Interviewer: The target is the cytotoxic translational repressor of a bacterial toxin-antitoxin stability system, and the binder is a nanobody.

Target sequence: MVFYDEDIKNDIKKGVLPQQIARLFVHAFQALDQTGDLNLFDIKKLKTSSSDEFYRLRKGKYRAIFTMSGRDFYVHAITKRGEVYRKWP

Starting nanobody: QGQLVESGGGLVQPGGSLRLSCADAGSIDRYDVMAWYRQAPGKERELVARIELLSVTNYADFVKGRFTISRDNAKSTLYLQMNSLKPEDTAMYYCARPTFRRGIPYTYWGQGTRVTVSA

Predicted starting complex, target first:
């Protein structure tokens, strides 16, 4: 299952995250959830000090920051590259 | 946070149709993720259908085009249209709202509505 942080919903409502871009990531995570194949997309593991393993999925100027647990995907943010530094490594 | 209340279950013959409804007293936003799950006797609860962010839909393989998930945001109601029902569709059907807020996942569940498919 895929979970999206409430901040992502708010960013779409405010027009900060264009709906066209958000839809590309929704389809990407749907494909990941259906297949379990991380190689389908440009995904890299982020270096963190926490016990949680953070990943990023890149699409053009944007990236999604996510974690995985069991069969579930937890999408923490969808932002432009460079803006991720404020919240994420 | 509203309660999720399912309705529309009942007894139906094979090949019949039912429409399940899920009302939320709090509201359903067009950006909310919503889902239908089912639990047959002696089995684990399983996903039936899901409506994603921006209304992207997803169905379990066993649905095979027989069921359709939809929502009416003005009425804060989630629907499951079930056609070509089979005896193996007999289960308790649950409405769900999976949420994720500041790193914490939580799923709100309804009480369920019973669907029985038998001759």
């Amino acid at each position: 299952m895929v979970f999206y942080d409430e901040d992502i919903k708010n960013d779409i409502k405010k027009g900060v995250l264009p709906q066209q871009i958000a839809r590309l990531f929704v389809h990407a995570f749907q494909a990941l959830d259906q297949t379990g194949d991380l190689n389908l997309f440009d995904i890299k593991k982020l270096k963190t000090s926490s016990s949680d393993e953070f990943y990023r999925l890149r699409k053009g100027k944007y990236r999604a920051i996510f974690t995985m647990s069991g069969r579930d995907f937890y999408v923490h943010a969808i932002t432009k590259r460079g803006e991720v530094y404020r919240k994420w490594p | 946070q509203g309660q999720l209340v399912e309705s529309g279950g009942g007894l139906v013959q094979p090949g019949g149709s039912l429409r399940l409804s899920c009302a939320d007293a709090g509201s359903i936003d067009r950006y909310d993720v919503m889902a239908w799950y089912r639990q047959a006797p002696g089995k684990e609860r399983e996903l039936v259908a899901r409506i994603e962010l921006l209304s992207v839909t997803n169905y379990a393989d066993f649905v095979k085009g027989r069921f359709t998930i939809s929502r009416d945001n003005a009425k804060s109601t989630l629907y499951l249209q079930m056609n070509s029902l089979k005896p193996e569709d007999t289960a308790m059907y649950y409405c769900a709202r999976p949420t994720f807020r500041r790193g914490i996942p939580y799923t709100y569940w309804g009480q369920g509505t019973r669907v029985t498919v038998s001759a």

With each chain numbered sequentially, how does this design sit?

Designer: In CDR1, Asp29 and Asp32 form salt bridges with target Lys13 and Lys9. In CDR2, Leu53, Leu54 and Val56 cover a largely helical surface around target Val26. CDR3 lies over the target's strands, with Phe100 against target Phe3 through Asp5 and Tyr74 through His76, its backbone hydrogen-bonded to that of target Glu6. All structures here are predictions, and every binding outcome is computed from them rather than measured.

Interviewer: What happens with Tyr31Asn, Leu53Phe and Leu54Val?

Designer: Predicted binding is about unchanged. Phe53 reaches target Ile8 and Ile12, but Asn31 gives up target Ile12 and Lys13, and Val54 trades target Gln19 and Ala22 for Val26. Gains and losses may cancel. The starting design remains the incumbent, the best so far and the base for each new mutant.

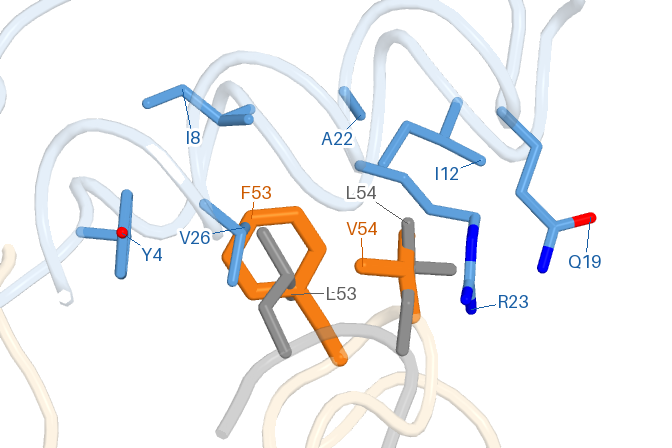
Leu53Phe and Leu54Val near target Ile12, Arg23 and Val26, with old side chains gray, new ones orange and target residues blue. Only one of the repeated predictions is pictured each time, with dashes for its possible hydrogen bonds; some don't hold up in repeat predictions, and the text doesn't count them.

Interviewer: And Phe100Leu alone?

Designer: It matches the incumbent in silico. Leucine loses target Val75 but keeps the other neighbors and adds a backbone hydrogen bond to target Tyr4. This patch apparently needs no aromatic ring.

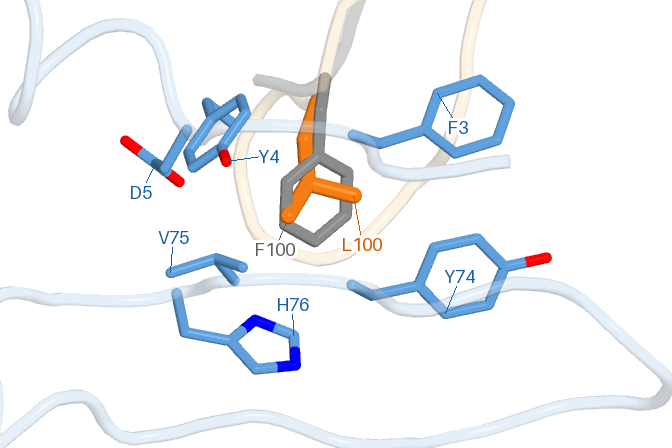
Phe100Leu beside target Phe3, Tyr74 and Val75.

Interviewer: What about Leu54Trp, Phe100Asp and Arg101Phe?

Designer: That mutant is predicted to impair binding severely, and has no reliable placement. Leu54 had met target Gln19, Ala22 and Arg23, and Arg101 target Glu6. Burying aspartate among the target's aromatic rings could be costly, but any of these edits may contribute.

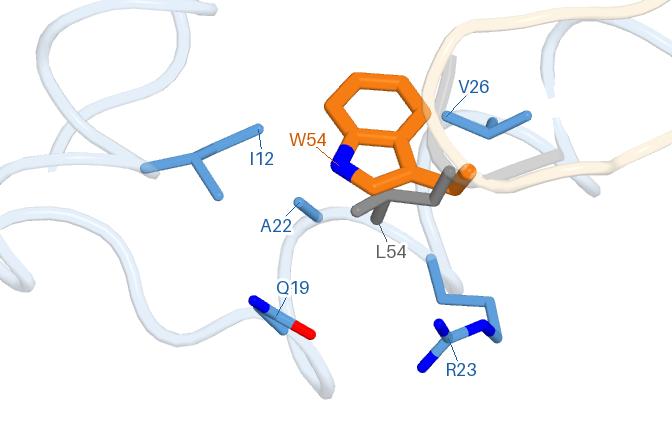
Leu54Trp overlaid on the incumbent's pose, near target Gln19, Ala22 and Arg23.

Interviewer: How do Asp32Glu, Val56Gln and Phe100Lys fare?

Designer: They underperform badly in silico, leaving the docking uncertain. Glutamine makes the contact with target Val26 and His27 polar, and lysine brings charge to the strand patch. Either could hurt, as could lengthening the acid paired with target Lys9.

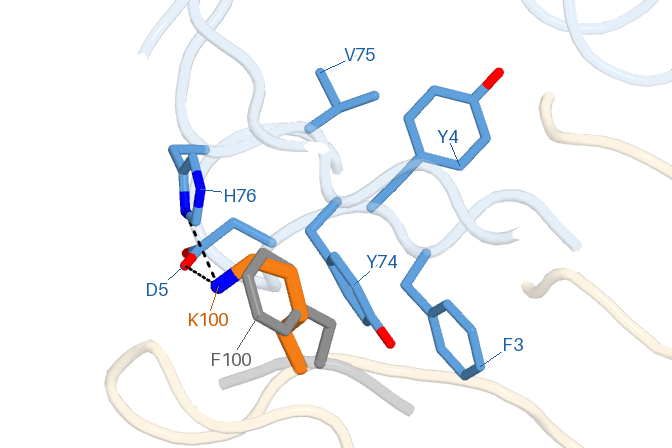
Phe100Lys with target Phe3, Tyr74 and His76.

Interviewer: Take Tyr31Leu, Val33Tyr and Phe100Ile.

Designer: Predicted binding is greatly impaired, with no trustworthy new contacts to read. Isoleucine branches near the backbone and may fit differently from leucine, or tyrosine may be too large where Val33 only grazed target Tyr4.

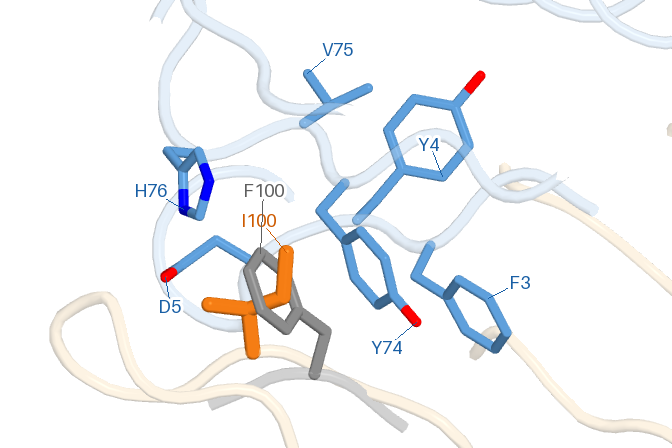
Phe100Ile with target Phe3, Tyr4 and Tyr74.

Interviewer: What does Thr99Val do?

Designer: It leaves computed binding about level. Threonine only brushed target Phe3, whereas valine rests against target Glu6. Binder Leu53 meanwhile loses target Lys9, so the added packing brings no evident net gain.

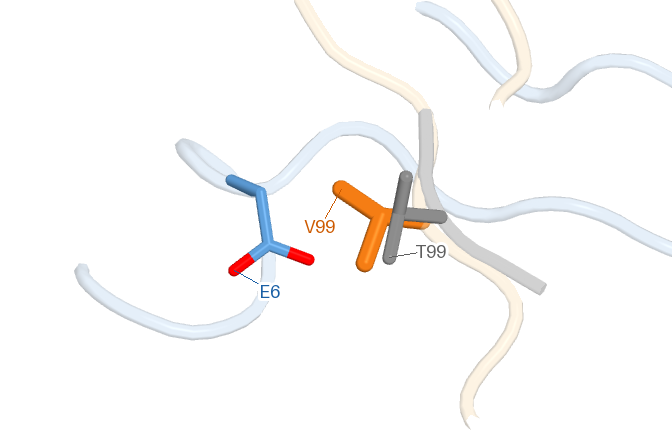
Thr99Val beside target Glu6.

Interviewer: And Asp32Gln, Leu53Tyr and Pro98Tyr?

Designer: This mutant underperforms in silico. The salt bridge to target Lys9 becomes a hydrogen bond, Tyr53 bonds to the backbone of target Tyr4, and Tyr98 keeps target Phe3 but loses Met1. The pose shifts, and binder Arg50 loses its backbone partner, target Val2. The new bonds seemingly fail to repay that disruption.

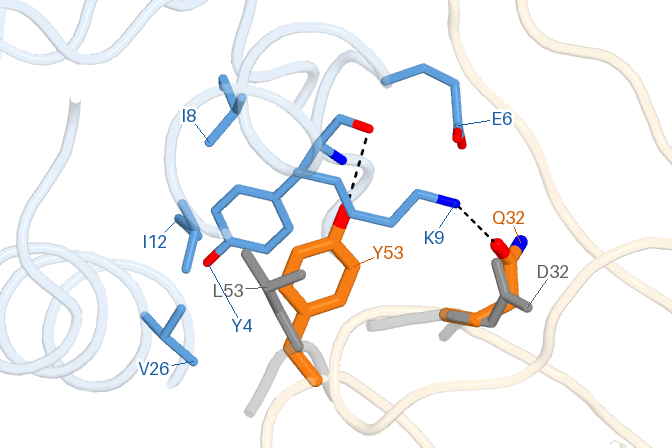
Leu53Tyr and Asp32Gln near target Tyr4, Lys9 and Val26.

Interviewer: What about Asp32Glu, Leu53Ile and Thr99Met?

Designer: Together they are predicted to impair binding. Ile53 retains leucine's neighbors and Met99 reaches target Glu6, but Glu32 loses the salt bridge and sits near that same negatively charged glutamate. Exchanging attraction for repulsion is a plausible cause.

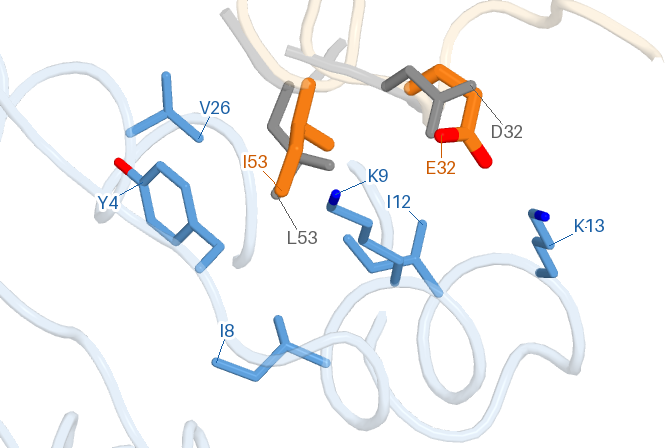
Leu53Ile and Asp32Glu near target Tyr4, Lys9 and Val26.

Interviewer: Suppose the edits are Tyr31Phe, Asp32Ser and Phe100Leu.

Designer: The prediction is roughly a tie. Phe31 keeps target Ile12 and Lys13, Leu100 stays on the strands, and Ser32 has no lasting partner. The salt bridge to target Lys9 therefore looks dispensable, at least in this combination.

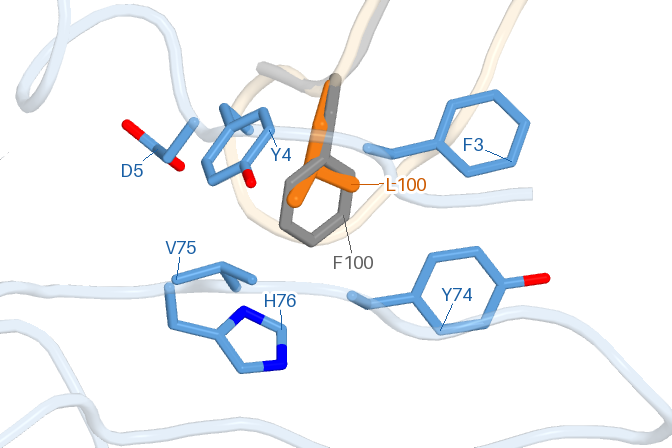
Phe100Leu among target Phe3, Tyr4, Asp5 and Tyr74.

Interviewer: How about Tyr31Phe, Asp32Pro and Leu53Glu?

Designer: They underperform by a wide margin in silico, and no dependable pose emerges. Phe31 was just tolerated, so suspicion falls on proline constraining CDR1, or on a charge where Leu53 lay against target Tyr4 and Val26.

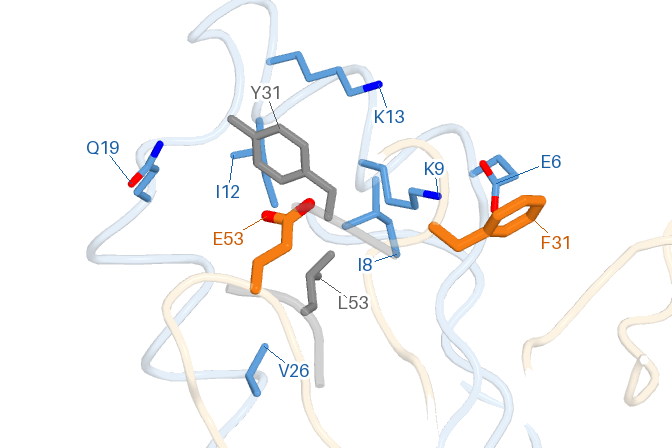
Tyr31Phe and Leu53Glu overlaid on the incumbent's pose, near target Lys9, Ile12 and Val26.

Interviewer: What comes of Tyr31Gly, Arg102Gly and Thr107Ser?

Designer: They are expected to impair binding. Gly31 surrenders nearly all of tyrosine's packing with target Lys9, Ile12 and Lys13. Gly102 loses the backbone hydrogen bond to target Asp5, and Ser107 a faint touch on target Phe3. The glycines may also loosen their loops.

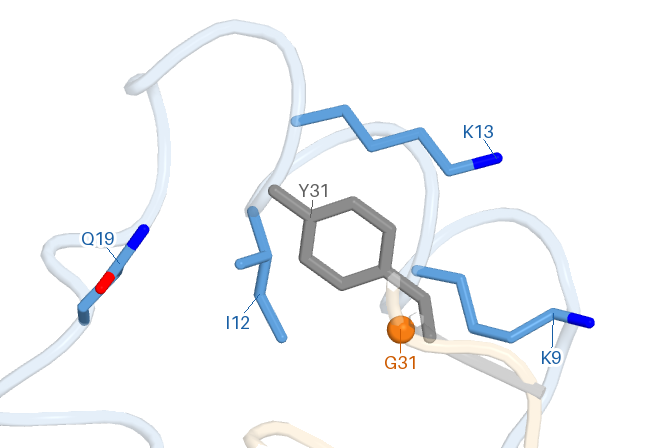
Tyr31Gly beside target Lys9, Ile12 and Lys13.

Interviewer: And Val33Ser, Asn58Tyr and Thr99Glu?

Designer: Modelled binding hardly moves. Binder positions 33 and 99 stay at the fringe, while Tyr58 replaces a hydrogen bond to target Gln34 with packing, apparently an even exchange.

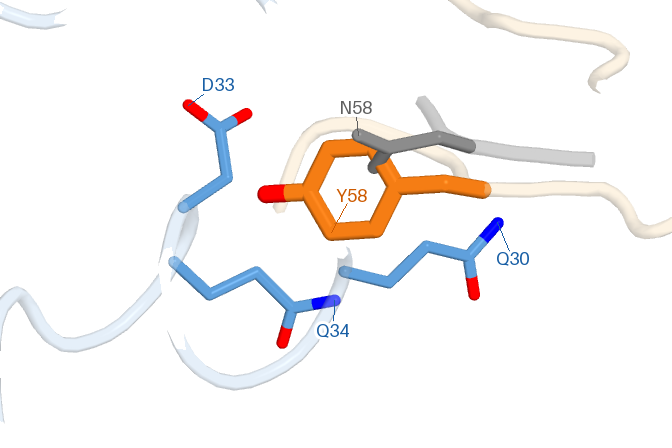
Asn58Tyr near target Gln30, Asp33 and Gln34.

Interviewer: What does Phe100Met give?

Designer: It is predicted to improve binding and becomes the incumbent. Methionine keeps target Tyr4, Asp5, Tyr74, His76 and the backbone bond to Glu6, while losing Phe3 and Val75. Those contacts do not explain the gain, though a flexible, unbranched chain may settle with less strain.

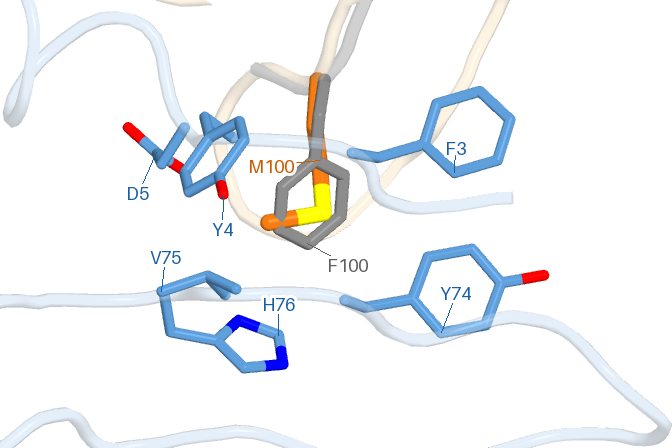
Phe100Met among target Tyr4, Asp5, Tyr74 and His76.

Interviewer: From there, what about Pro98Phe, Met100Leu and Tyr106Arg?

Designer: This mutant outperforms the incumbent in silico, so all three edits carry forward. Phe98 offers a broader surface to proline's partners, target Met1 and Phe3. Leu100 regains target Phe3 and drops His76, while Arg106 stays peripheral. Binder Arg50 takes over from Tyr37 against target Met1. This mutant alone cannot assign the credit.

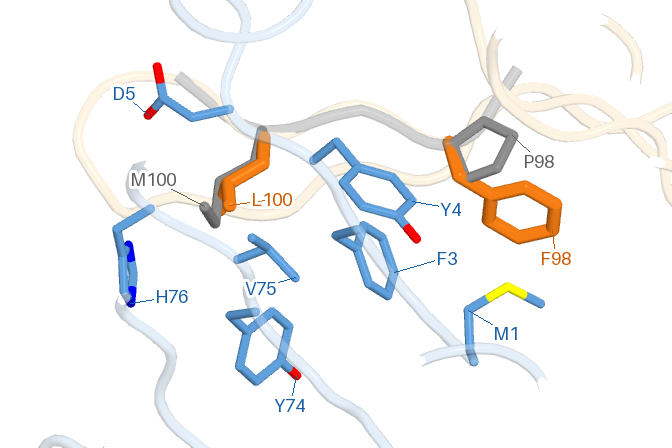
Met100Leu and Pro98Phe near target Met1, Phe3 and Tyr74.

Interviewer: How do Arg50Tyr, Asn58Leu and Leu100Tyr compare?

Designer: They underperform heavily in silico. Tyr50 exchanges a hydrogen bond to the backbone of target Val2 for one to target Asp33, Leu58 loses the bond to target Gln34, and Tyr100 gains one to target His76. Binder Pro105 leaves target Phe3. The contacts do not account for so large a drop.

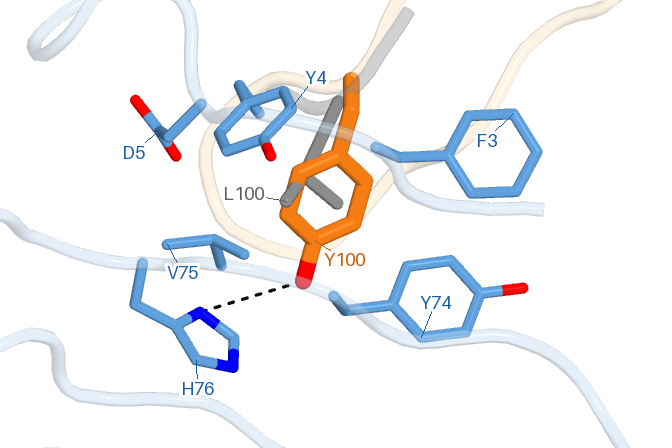
Leu100Tyr beside target Phe3, Tyr74 and His76.

Interviewer: What happens with Asp29Glu, Tyr31Asp and Asn58Leu?

Designer: They are predicted to improve binding, making this mutant the incumbent. Glu29 loses the salt bridge to target Lys13, Asp31 touches only target Lys9, and Leu58 lies against target Gln34 without a hydrogen bond. Binder Glu52 gains a bond to target Gln30, although Asp32 now sits near target Glu6. The new bond, or extra negative charge near the target's lysines, may outweigh the losses.

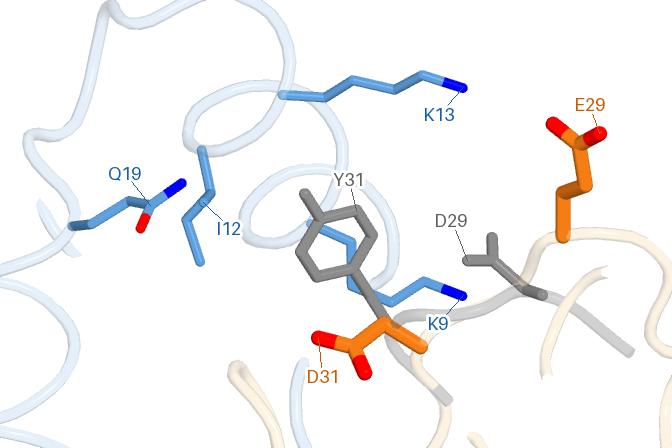
Tyr31Asp and Asp29Glu near target Lys9, Ile12 and Lys13.

Interviewer: And Asp32Ser, Leu58Thr and Leu100Phe?

Designer: That combination underperforms in silico. Phe100 adds target Val75 and His76, but Ser32 forfeits the salt bridge to target Lys9. Thr58 hydrogen-bonds to target Gln30 while binder Glu52 loses its hold on target Gln30 and Val26. Since Ser32 was tolerated earlier, the CDR2 rearrangement may matter.

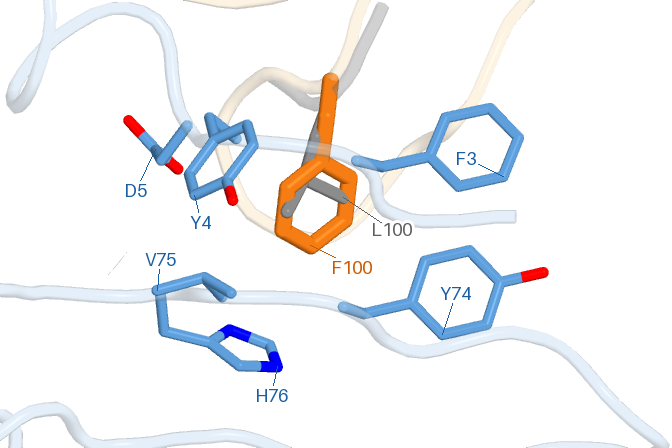
Leu100Phe beside target Tyr74, Val75 and His76.

Interviewer: What does the reversion Phe98Pro do alone?

Designer: It is predicted to impair binding. Proline still meets target Met1 and Phe3, but binder Arg50 loses target Met1. This isolates a benefit of Phe98, perhaps because its ring fills the space more completely.

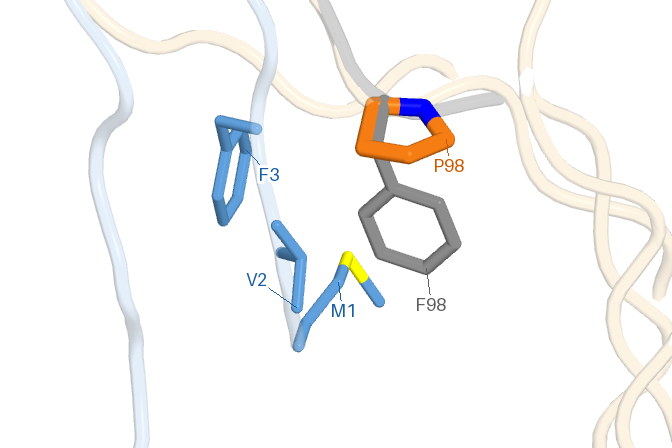
Phe98Pro beside target Met1, Val2 and Phe3.

Interviewer: What about Asp31Phe, Glu52Asp and Leu100Phe?

Designer: They come out about even in silico, and the incumbent stays. Phe31 still meets target Lys9, the shorter Asp52 preserves the hydrogen bond to target Gln30, and Phe100 adds target Val75 and His76 without evident net benefit.

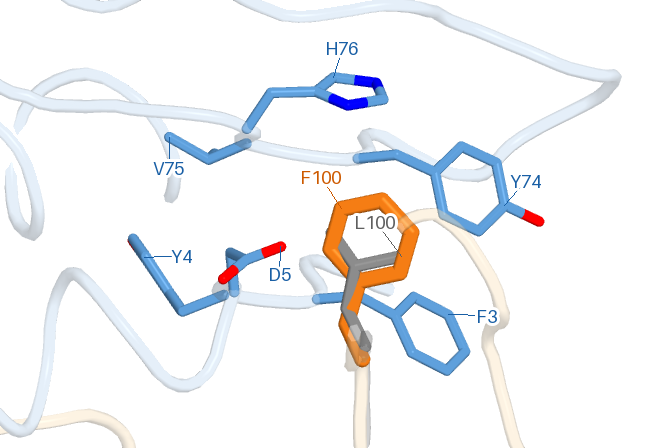
Leu100Phe among target Phe3, Tyr74, Val75 and His76.

Interviewer: Which design is best overall?

Designer: The one carrying Asp29Glu, Tyr31Asp, Asn58Leu, Pro98Phe, Phe100Leu and Tyr106Arg. It far outperforms the start in silico, with a confidently predicted interface.

Final nanobody: QGQLVESGGGLVQPGGSLRLSCADAGSIERDDVMAWYRQAPGKERELVARIELLSVTLYADFVKGRFTISRDNAKSTLYLQMNSLKPEDTAMYYCARFTLRRGIPRTYWGQGTRVTVSA

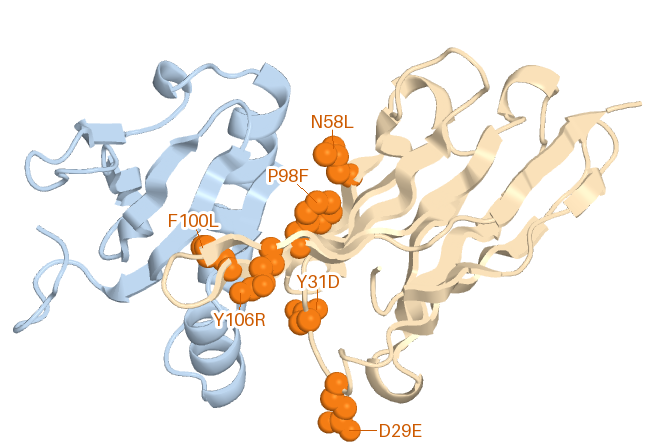
The final complex, with the target pale blue, the binder pale orange and side chains that differ from the start as orange spheres.

Interviewer: So what does this target want from a binder?

Designer: The predictions favor hydrophobic CDR3 side chains on the target's strands. That means phenylalanine at binder position 98, against target Met1 and Phe3, and methionine, leucine or phenylalanine at 100, with its backbone bonded to target Glu6. Methionine did best there as a single edit.

In CDR2, they favor keeping Arg50 against target Met1, nonpolar side chains at 53 and 54, and an acid at 52 bonded to target Gln30. In CDR1, aspartate at 32 suits target Lys9 without always being required, while position 31 accepts varied side chains.

They disfavor mutants with charge, isoleucine or tyrosine at binder position 100, glutamate or proline at 32, glutamate at 53, or glycines in the contacting loops. Those warnings all come from combined edits, so they mark risks without singling out a cause.